# Reading a Nanobody Interface, One Swap at a Time

The target, a polyketide cyclase/dehydrase/lipid transport protein from Pseudonocardiaceae: MDEFLPKWDFNEVHRITIGAPREAVMRAAMEVTWSDVPLAQLLMKLTRNDMTTYRRILGDIKQLLGKDEQEIVFGGIGSPNGTPELDPPGSASFRAFAEPGCRKTVMNVRYEGGVLSTETRVKATDEKTRRDFRVYWLFIRYGSGFIRRAVLSAIRRRVRRDLRNHTRSEG

The starting binder, a nanobody: EVQLVESGGGLVQAGGSLRLSCAASGSISFILLMGWYRQAPGKQRVVVASISIGGLAIYSNSVKGRFTISRDNAKNTVYLQMNSLKPEDTAVYYCWLIDVLYREYWGQGTQVTVSS

Backbone model:
Amino acid sequence: MDEFLPKWDFNEVHRITIGAPREAVMRAAMEVTWSDVPLAQLLMKLTRNDMTTYRRILGDIKQLLGKDEQEIVFGGIGSPNGTPELDPPGSASFRAFAEPGCRKTVMNVRYEGGVLSTETRVKATDEKTRRDFRVYWLFIRYGSGFIRRAVLSAIRRRVRRDLRNHTRSEG
Amino acid sequence: EVQLVESGGGLVQAGGSLRLSCAASGSISFILLMGWYRQAPGKQRVVVASISIGGLAIYSNSVKGRFTISRDNAKNTVYLQMNSLKPEDTAVYYCWLIDVLYREYWGQGTQVTVSS
């Protein structure tokens, strides 16, 4: 994650303990859907957003920056002139992007030492943009944090279900 | 893909009123914040007003008391009621939102012109 955005203006980190093999945890993180998250299902009904219920949560994020056995890193760029398309797509163009008036966002999912974690970092490309986002951060942070913690819990439940199914299949 | 459709702009005399709307459609995740920016000729795009999912609104000092932002979460629509309009309010007004995955979307803009 530091490889893509080593300095940031704002971050949030959430963690959950999951005692399971790394591969099972990371697979569940990649496969979790909004249908696995009961509170998100309720909120989706209130916003009439039923089409997102069955989609993989991480599948909605367009820019995979990097992946290994322990970590998946995504990125995005918020620009008032429309979302820029990186050319070529990928981590090198993301890292080099510096046009003023934008926000660079990096988010990971990482499993290490029995703990699944997610961190989001935001870096503004100029001072005015940083000050504007500081106000938004206070309102965004708590809503985002609540949903992210619910997603981590859903991943843990999915891991436990997947392991039970695997054990029955072998036995 | 998410699309923002803006409406309600136009020409109005100073002291008049306009109501802007912006509807979000497409592959929308949870929308945390919606708002309006404006860009006057030869100037930077600046925030006008924003509103959270819980209904908490923030206004720039130049529009406090004259503009009201509101939000219909069921329709993913944000409104800007603009009263007591001044020639200084002449600008292209852009709708903006940010979702729970920190993705941002912008509308194409709607022109508001306030004649003296």
């Amino acid at each position: 994650m530091d490889e893509f955005l080593p300095k940031w203006d704002f971050n949030e980190v959430h963690r959950i303990t999951i005692g399971a093999p790394r591969e099972a945890v990371m697979r569940a993180a990649m496969e979790v859907t909004w249908s696995d998250v009961p509170l998100a299902q309720l909120l989706m009904k209130l916003t009439r957003n039923d089409m997102t219920t069955y989609r993989r949560i991480l599948g909605d994020i367009k820019q995979l920056l990097g992946k290994d056995e322990q970590e998946i890193v995504f990125g995005g760029i918020g620009s008032p002139n429309g979302t820029p398309e990186l050319d070529p797509p990928g981590s090198a163009s993301f890292r080099a992007f510096a046009e003023p008036g934008c926000r660079k966002t990096v988010m990971n999912v990482r499993y290490e030492g029995g703990v699944l974690s997610t961190e989001t970092r935001v870096k503004a490309t100029d001072e005015k943009t940083r000050r504007d986002f500081r106000v938004y951060w206070l309102f965004i942070r708590y809503g985002s944090g609540f949903i992210r913690r619910a997603v981590l819990s859903a991943i843990r439940r999915r891991v436990r279900r997947d392991l039970r199914n695997h054990t029955r299949s072998e036995g | 893909e998410v699309q923002l459709v803006e409406s309600g702009g136009g020409l109005v005399q100073a002291g008049g009123s306009l109501r802007l709307s912006c509807a979000a459609s497409g592959s929308i995740s949870f929308i945390l914040l919606m708002g309006w920016y404006r860009q006057a000729p030869g100037k930077q795009r600046v925030v006008v007003a924003s509103i959270s999912i819980g209904g908490l609104a923030i206004y720039s000092n130049s529009v406090k008391g004259r503009f009201t932002i509101s939000r219909d979460n069921a329709k993913n629509t944000v409104y800007l009621q603009m009263n007591s309009l001044k020639p200084e309010d002449t600008a292209v007004y852009y709708c903006w939102l940010i979702d729970v995955l920190y993705r941002e979307y912008w509308g194409q803009g709607t022109q508001v012109t306030v004649s003296s």

Residues are numbered sequentially along each chain shown, not by an antibody scheme. Both chains have an R103, so the text always says whose is meant.

The target site is largely greasy. Helical residues W34, L43, M44, F133, Y136, F139, I140 and I147 offer flat or oily surface, while charged and polar groups such as E12, R55, D60, K62, Q63, R103 and R148 sit among and around them. In the starting model, the binder's CDR1 residue F30 covers W34, A40, L43 and M44, and L33 rests on Y136. In CDR3, I98 and V100 reach greasy helical residues, Y102 fits among several target side chains, and E104 forms a salt bridge with the target's R103.

Both the structures and the rankings here are computed, the rankings by comparing interface scores from a structure predictor; nothing is measured. Each round tests swaps on the baseline, the best-ranked design so far, and a design that ranks better becomes the new baseline.

## Round 1: S50A

S50 sits in CDR2, where its small polar side chain only grazes the target's Y136. The swap to alanine removes the hydroxyl. How much does the ranking depend on it?

Result: The design ranks about the same, and the baseline stays. A50 has no steady contact with the target. Since the serine has little contact to lose, the small effect is unsurprising.

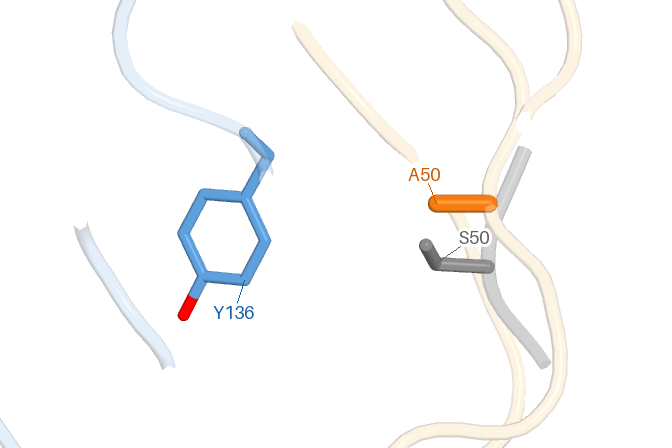
S50A in close-up, with the old side chain gray, the new one orange and the target's Y136 blue. Here and below, any dashes link polar atoms that lie close in one sampled model; the text counts only contacts that most of the models share.

## Round 2: S50A/I98P/V100D

S50A returns with two CDR3 swaps. I98 packs against F133 and I140; V100 packs against W34 and I147, and its backbone hydrogen-bonds to R148. What happens when proline and aspartate take these two places?

Result: This version ranks far worse, so the baseline is kept. P98 loses steady contact, and D100 keeps only the backbone bond to R148. A charged side chain probably suits the greasy surface near W34 and I147 poorly, and proline may disturb the loop. S50A alone changes little, but the other two swaps are not separated.

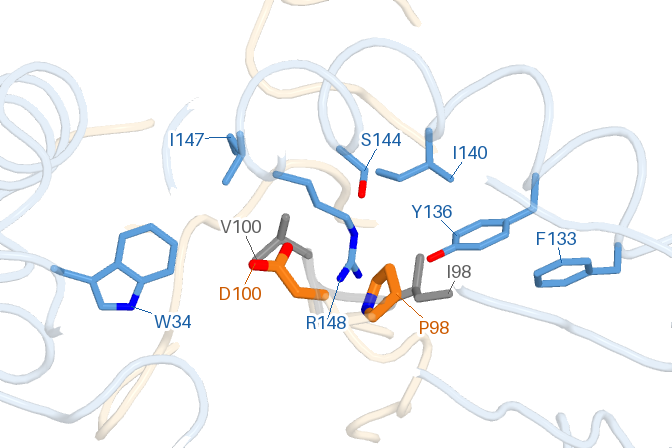
I98P and V100D in close-up, with target residues W34, F133, Y136, I140, S144, I147 and R148.

## Round 3: I28T/E104L

I28, in CDR1, lies lightly against T52. E104, in CDR3, packs on G78 and forms a salt bridge with the target's R103. Threonine replaces the first and leucine the second. Can a greasy residue stand in for the acid?

Result: The pair ranks far worse and is dropped. The model does not place the variant reliably, so its new contacts cannot be read. Leucine has no charge to pair with the target's R103, which is a likely part of the loss, though I28T is present too.

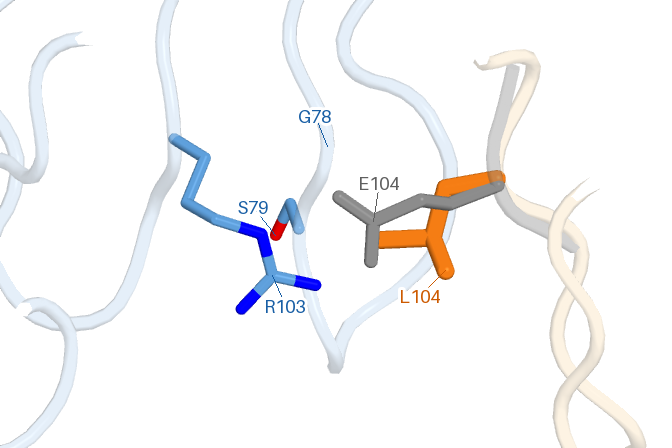
E104L laid onto the earlier design's pose, with target residues G78, S79 and R103.

## Round 4: G54F/L101W

G54, in CDR2, makes no steady contact. L101, in CDR3, packs on I61. Both positions now receive large aromatic residues, phenylalanine and tryptophan. Is there room for them, and something to hold?

Result: The double swap ranks better and becomes the new baseline. F54 packs on L43 and T47, while W101 leaves I61 and covers I57, L58, M107 and R148. The extra aromatic surface probably helps, but this round cannot divide the credit between the two.

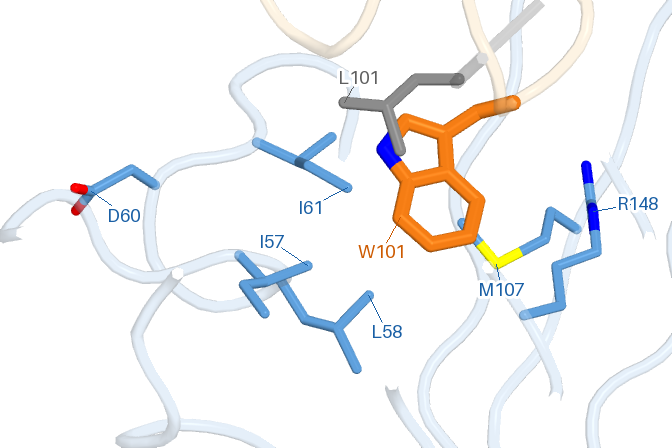
L101W in close-up, with target residues I57, L58, D60, I61, M107 and R148.

## Round 5: F54L

F54 now packs on L43 and T47 from CDR2. Leucine is also greasy, but smaller and without a ring. Does this position need the aromatic?

Result: The swap ranks about the same, and F54 stays in the baseline. L54 makes no steady contact, and F30 loses its packing on M51. The contacts alone would suggest a cost, so they do not explain the unchanged rank.

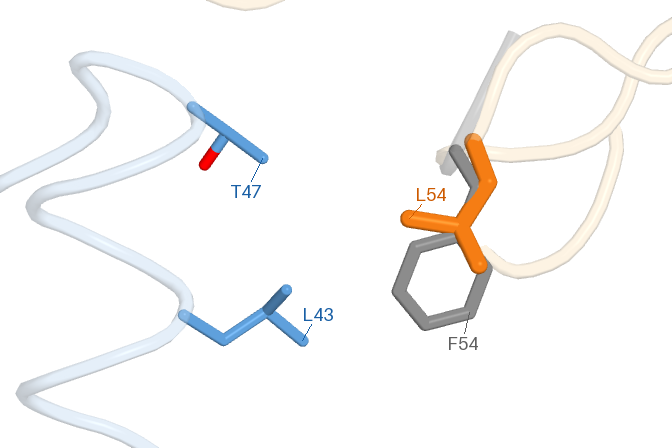
F54L in close-up, with target residues L43 and T47.

## Round 6: I28F

I28 sits at the edge of the interface in CDR1, lightly touching M51 and R55. Phenylalanine offers more greasy surface. Can it find more of the target to cover?

Result: The ranking hardly moves, and the baseline keeps I28. F28 still only brushes M51 and no longer reaches R55. Added size probably brings little where the side chain finds so little to pack against.

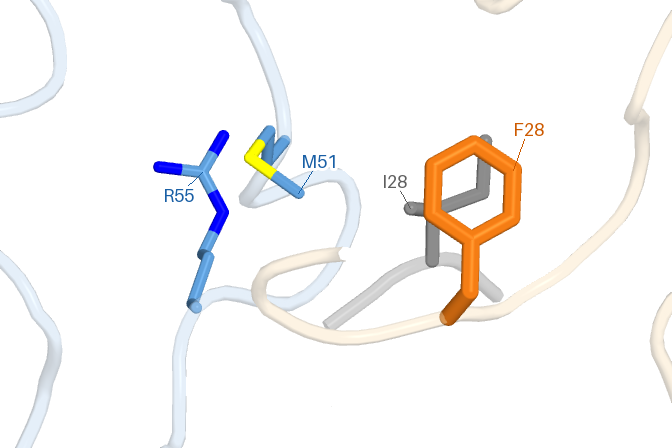
I28F in close-up, with target residues M51 and R55.

## Round 7: I98Y

I98, in CDR3, packs on F133 and I140. Tyrosine would bring a ring and a hydroxyl to the same greasy patch. Is the compact aliphatic side chain essential?

Result: The design ranks about the same, leaving the baseline as it was. Y98 packs on the same two residues, F133 and I140. The ring probably replaces the aliphatic contact well enough, without adding a new one.

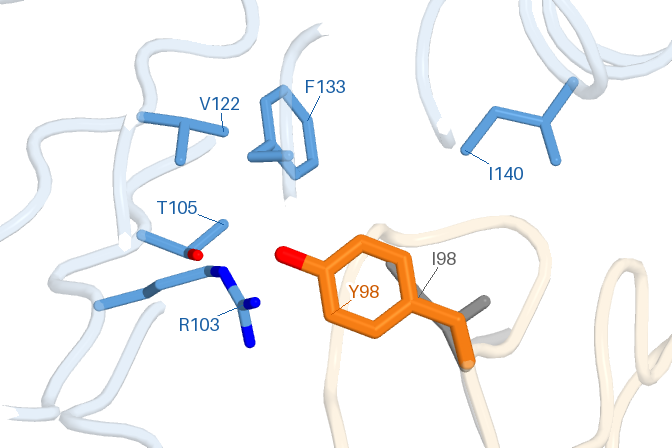
I98Y in close-up, with target residues R103, T105, V122, F133 and I140.

## Round 8: I53L/Y102F

I53, in CDR2, packs on T47. Y102, deep in the CDR3 contact, has side-chain hydrogen bonds to E12 and S144, a backbone hydrogen bond to T105, and packing on T120, V122, W137, I140 and S144. Leucine replaces the first; phenylalanine replaces the second, removing only a hydroxyl. What are those side-chain bonds worth?

Result: Together the swaps rank about the same and are not carried forward. L53 still packs on T47. F102 loses both side-chain bonds but keeps the backbone bond and all the packing. The retained ring contact may matter more than the hydroxyl, although a small effect from I53L could hide a cost.

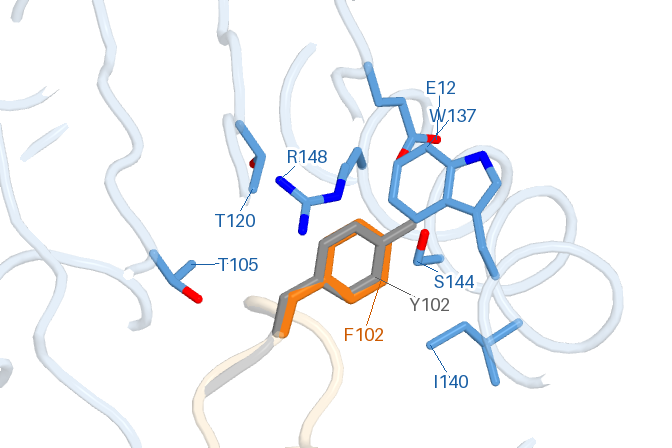
Y102F in close-up, with target residues E12, T105, T120, W137, I140, S144 and R148.

## Round 9: L56F

L56 sits in CDR2 with only a light touch on F139. Phenylalanine sets a ring near the target's own ring. Would an aromatic neighbor change the ranking?

Result: No real difference appears, and L56 remains. F56 touches F139 just as lightly. Greasy character is preserved, but the larger side chain gains no firm contact, which fits the flat outcome.

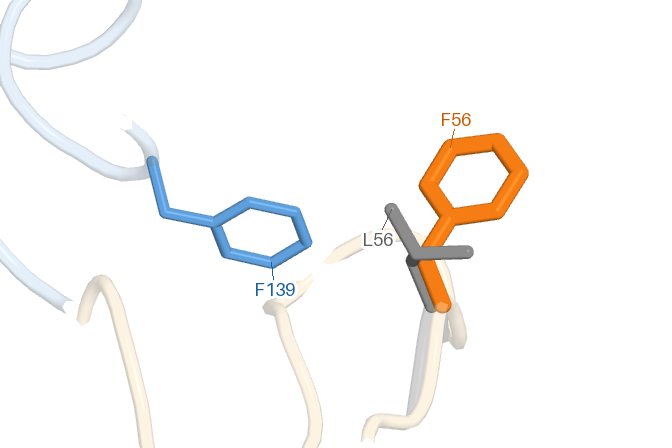
L56F in close-up, with target residue F139.

## Round 10: F30V

F30, in CDR1, packs broadly on W34, A40, L43, M44, M51 and I147. Valine is greasy too, but much smaller. How much of that broad contact does the design need?

Result: The swap ranks about the same, so the baseline keeps F30. V30 holds on to W34 and M44 only, and Y102 loses its backbone bond to T105. The contacts shrink without a matching change in rank, and nothing in them explains why.

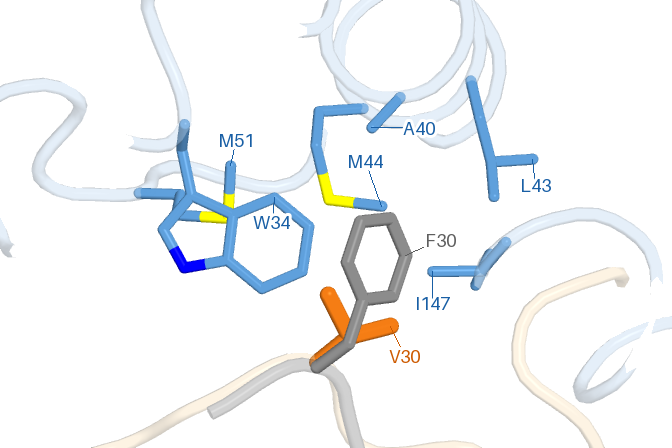
F30V in close-up, with target residues W34, A40, L43, M44, M51 and I147.

## Round 11: L33I/Y102F/R103L

L33, in CDR1, packs on Y136, F139 and I140. In CDR3, Y102 has the contacts described in Round 8, and the binder's R103 hydrogen-bonds to Q63. The swaps bring in isoleucine, phenylalanine and leucine. What follows when this stretch becomes less polar?

Result: The triple swap ranks better and becomes the new baseline. I33 packs on Y136 and I140; F102 keeps its backbone bond to T105 and packs on T120, F133, W137 and I140; L103 packs on G75. Y37 also shifts its hydrogen bond from Y136 to the target's R103. Greasier side chains plausibly suit this site, but no single swap can claim the gain.

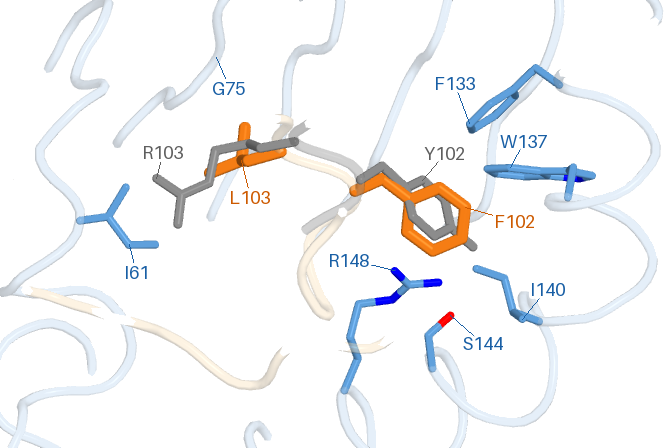
Y102F and R103L in close-up, with target residues I61, G75, F133, W137, I140, S144 and R148.

## Round 12: I33L

I33 packs on Y136 and I140. Restoring leucine here, with F102 and L103 left in place, isolates one member of the previous trio. Does the choice between two greasy side chains of equal size matter?

Result: Leucine ranks worse, and I33 stays. L33 actually packs on F139 as well as Y136 and I140, so contact count does not explain the drop. The different branching may fit less well, and S50 loses a hydrogen bond to Y136. Isoleucine therefore appears to contribute to the Round 11 gain.

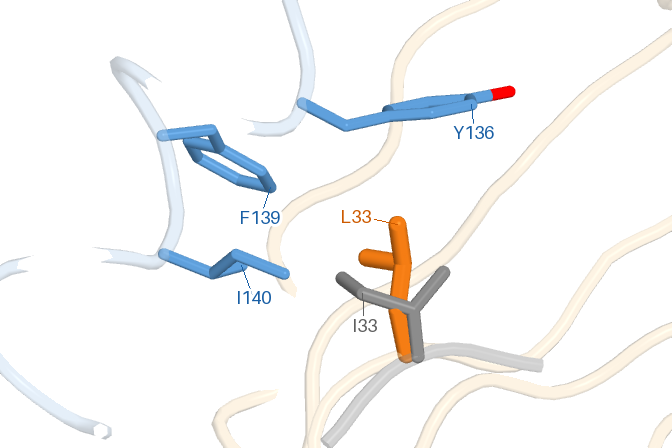
I33L in close-up, with target residues Y136, F139 and I140.

## Round 13: L32D

L32, in CDR1, packs on S144, a polar residue beside greasy I140. Aspartate is smaller, charged and able to hydrogen-bond. Will an acid be tolerated here?

Result: This single swap ranks better, and D32 joins the baseline. It hydrogen-bonds to S144 and packs on I140. The likely reason is that a polar partner suits the serine better than leucine does. F102 loses its backbone bond to T105, evidently without canceling the gain.

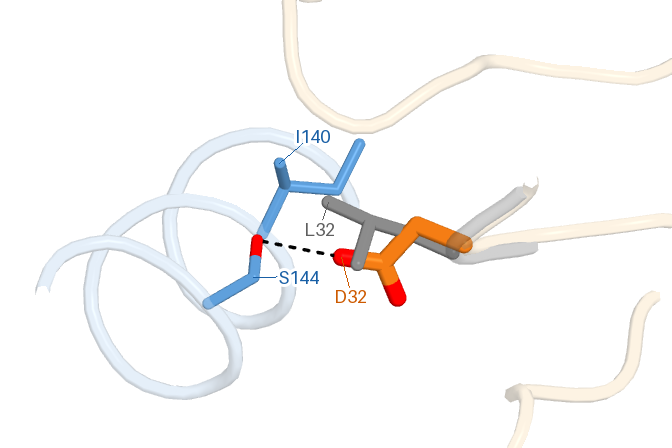
L32D in close-up, with target residues I140 and S144.

## Round 14: W101L

W101, in CDR3, packs on I57, L58, M107, R148 and V151. Leucine returns at this position, now with every other baseline residue unchanged. How much rests on the large aromatic?

Result: The design ranks far worse, and W101 is retained. L101 packs only on M107, though its backbone gains a hydrogen bond to R148. Leucine is probably too small to cover the surface that tryptophan reaches. This isolates the value of W101 in the current design.

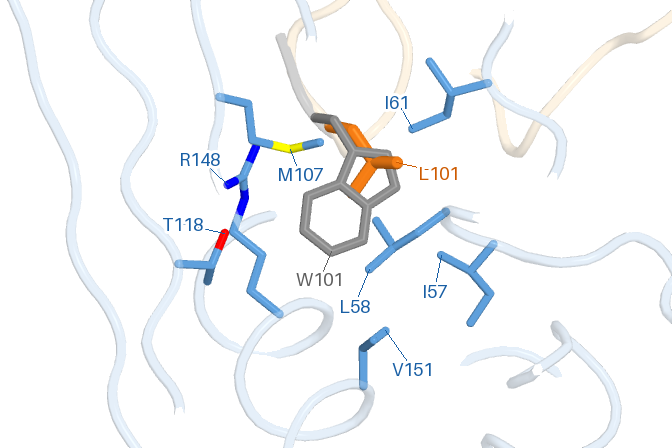
W101L in close-up, with target residues I57, L58, I61, M107, T118, R148 and V151.

## Round 15: I33T

I33 packs on Y136, F139 and I140. Threonine is also branched, but has a hydroxyl in place of some greasy surface. Can the position accept that polarity?

Result: Threonine ranks far worse, so I33 remains. T33 packs only on Y136, and D32 moves its hydrogen bond from S144 to Y136. Loss of greasy contact is the simplest explanation, consistent with leucine's smaller penalty.

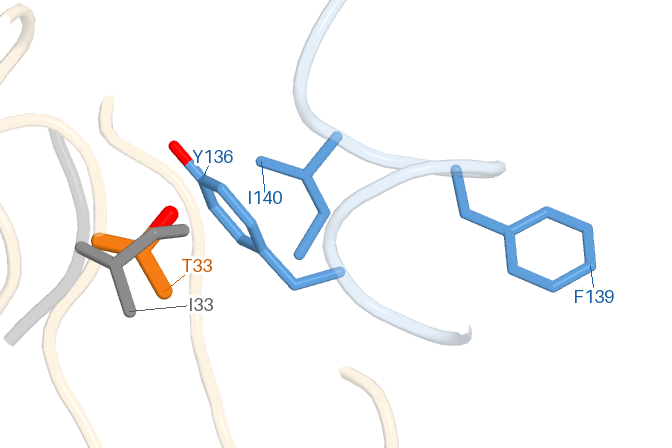
I33T in close-up, with target residues Y136, F139 and I140.

## Round 16: S27D/D32N/I33T

Three CDR1 positions change. S27 lightly touches R55, D60 and K62; D32 packs on I140 and hydrogen-bonds to S144; I33 packs on Y136, F139 and I140. Aspartate, asparagine and threonine replace them. How does a new charge at 27 weigh against the other changes?

Result: The combination ranks far worse, and the baseline stands. D27 does form a salt bridge with R55 and packs on K62. But N32 keeps only its packing on I140, and T33 merely brushes I140. I33T is already costly alone, so it probably contributes here; the separate effects of S27D and D32N remain unknown.

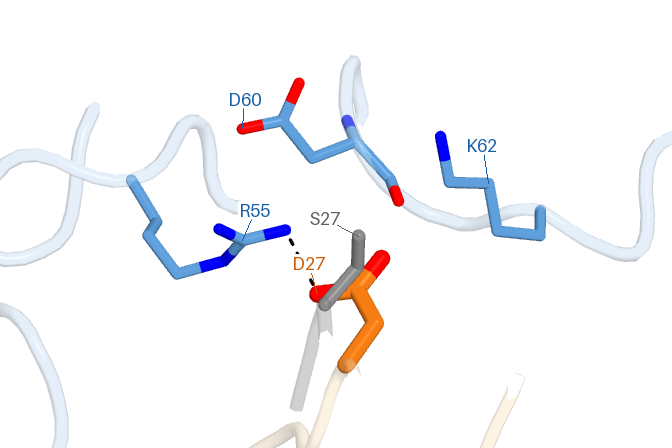
S27D in close-up, with target residues R55, D60 and K62.

## Round 17: S29P/F54L/E104D

S29, in CDR1, lightly touches W34 and M51. F54 packs on L43 and T47. E104 has a backbone hydrogen bond to Q63, packs on G78 and the target's R103, and forms a salt bridge with that arginine. Proline, leucine and aspartate come in. Is keeping the acid's charge enough?

Result: The trio ranks worse and is set aside. P29 touches T52 and R55 lightly, L54 keeps L43 but not T47, and D104 keeps the salt bridge but loses its other contacts. The shorter acid may cover less surface, but S29P and F54L prevent a firm assignment.

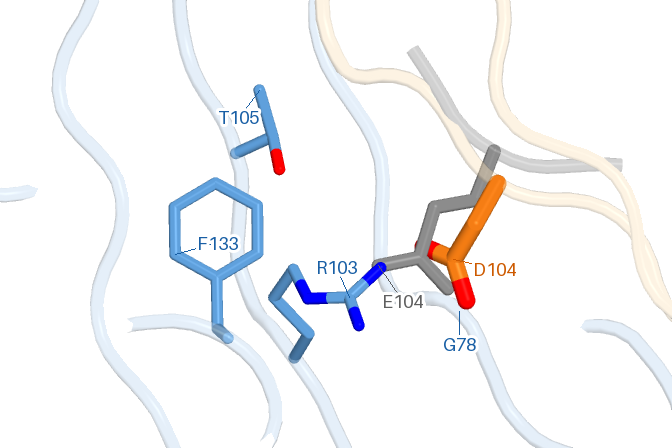
E104D in close-up, with target residues G78, R103, T105 and F133.

## The final design

The best-ranked design carries L32D, L33I, G54F, L101W, Y102F and R103L, and ranks far better than the start: EVQLVESGGGLVQAGGSLRLSCAASGSISFIDIMGWYRQAPGKQRVVVASISIFGLAIYSNSVKGRFTISRDNAKNTVYLQMNSLKPEDTAVYYCWLIDVWFLEYWGQGTQVTVSS

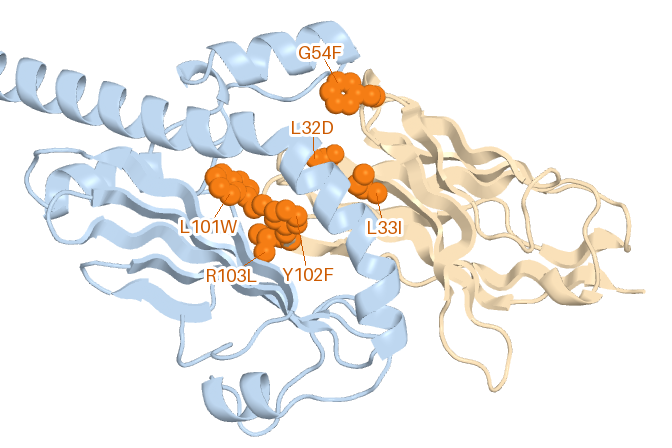
The whole final complex, with the target pale blue, the binder pale orange and the side chains that differ from the start shown as orange spheres.

## What this target wants from a binder

The predictions favor a binder that covers the greasy helices and adds polar groups only where they find partners. The clearest preferences are at 101 and 33. Position 101 favors tryptophan, whose broad contact leucine does not reproduce. Position 33 favors isoleucine: leucine ranks worse and threonine far worse.

At 32, aspartate is favored over leucine, probably through its hydrogen bond to S144. Asparagine is tested only alongside other swaps, so its own effect is open. At 104, glutamate, with its salt bridge to the target's R103, is the safest choice; leucine and aspartate both appear in lower-ranked combinations, never alone.

Elsewhere in CDR3, the predictions support greasy side chains. Position 98 accepts isoleucine or tyrosine, and valine at 100 suits its oily surroundings. Proline at 98 together with aspartate at 100 is best avoided, though which does more harm is unresolved. Phenylalanine at 102 and leucine at 103 belong to a favorable combination, without separate proof for either.

Some positions look forgiving. Phenylalanine at 30 and 54 makes good contacts, yet valine at 30 or leucine at 54 alone ranks about the same. Positions 28 and 56 gain nothing clear from a larger aromatic. Alanine at 50 is neutral in the starting design, but S50 later hydrogen-bonds to Y136, so that tolerance may not carry over.

The broader lesson is to match size and polarity to the local surface, and not to judge a swap by its number of contacts alone.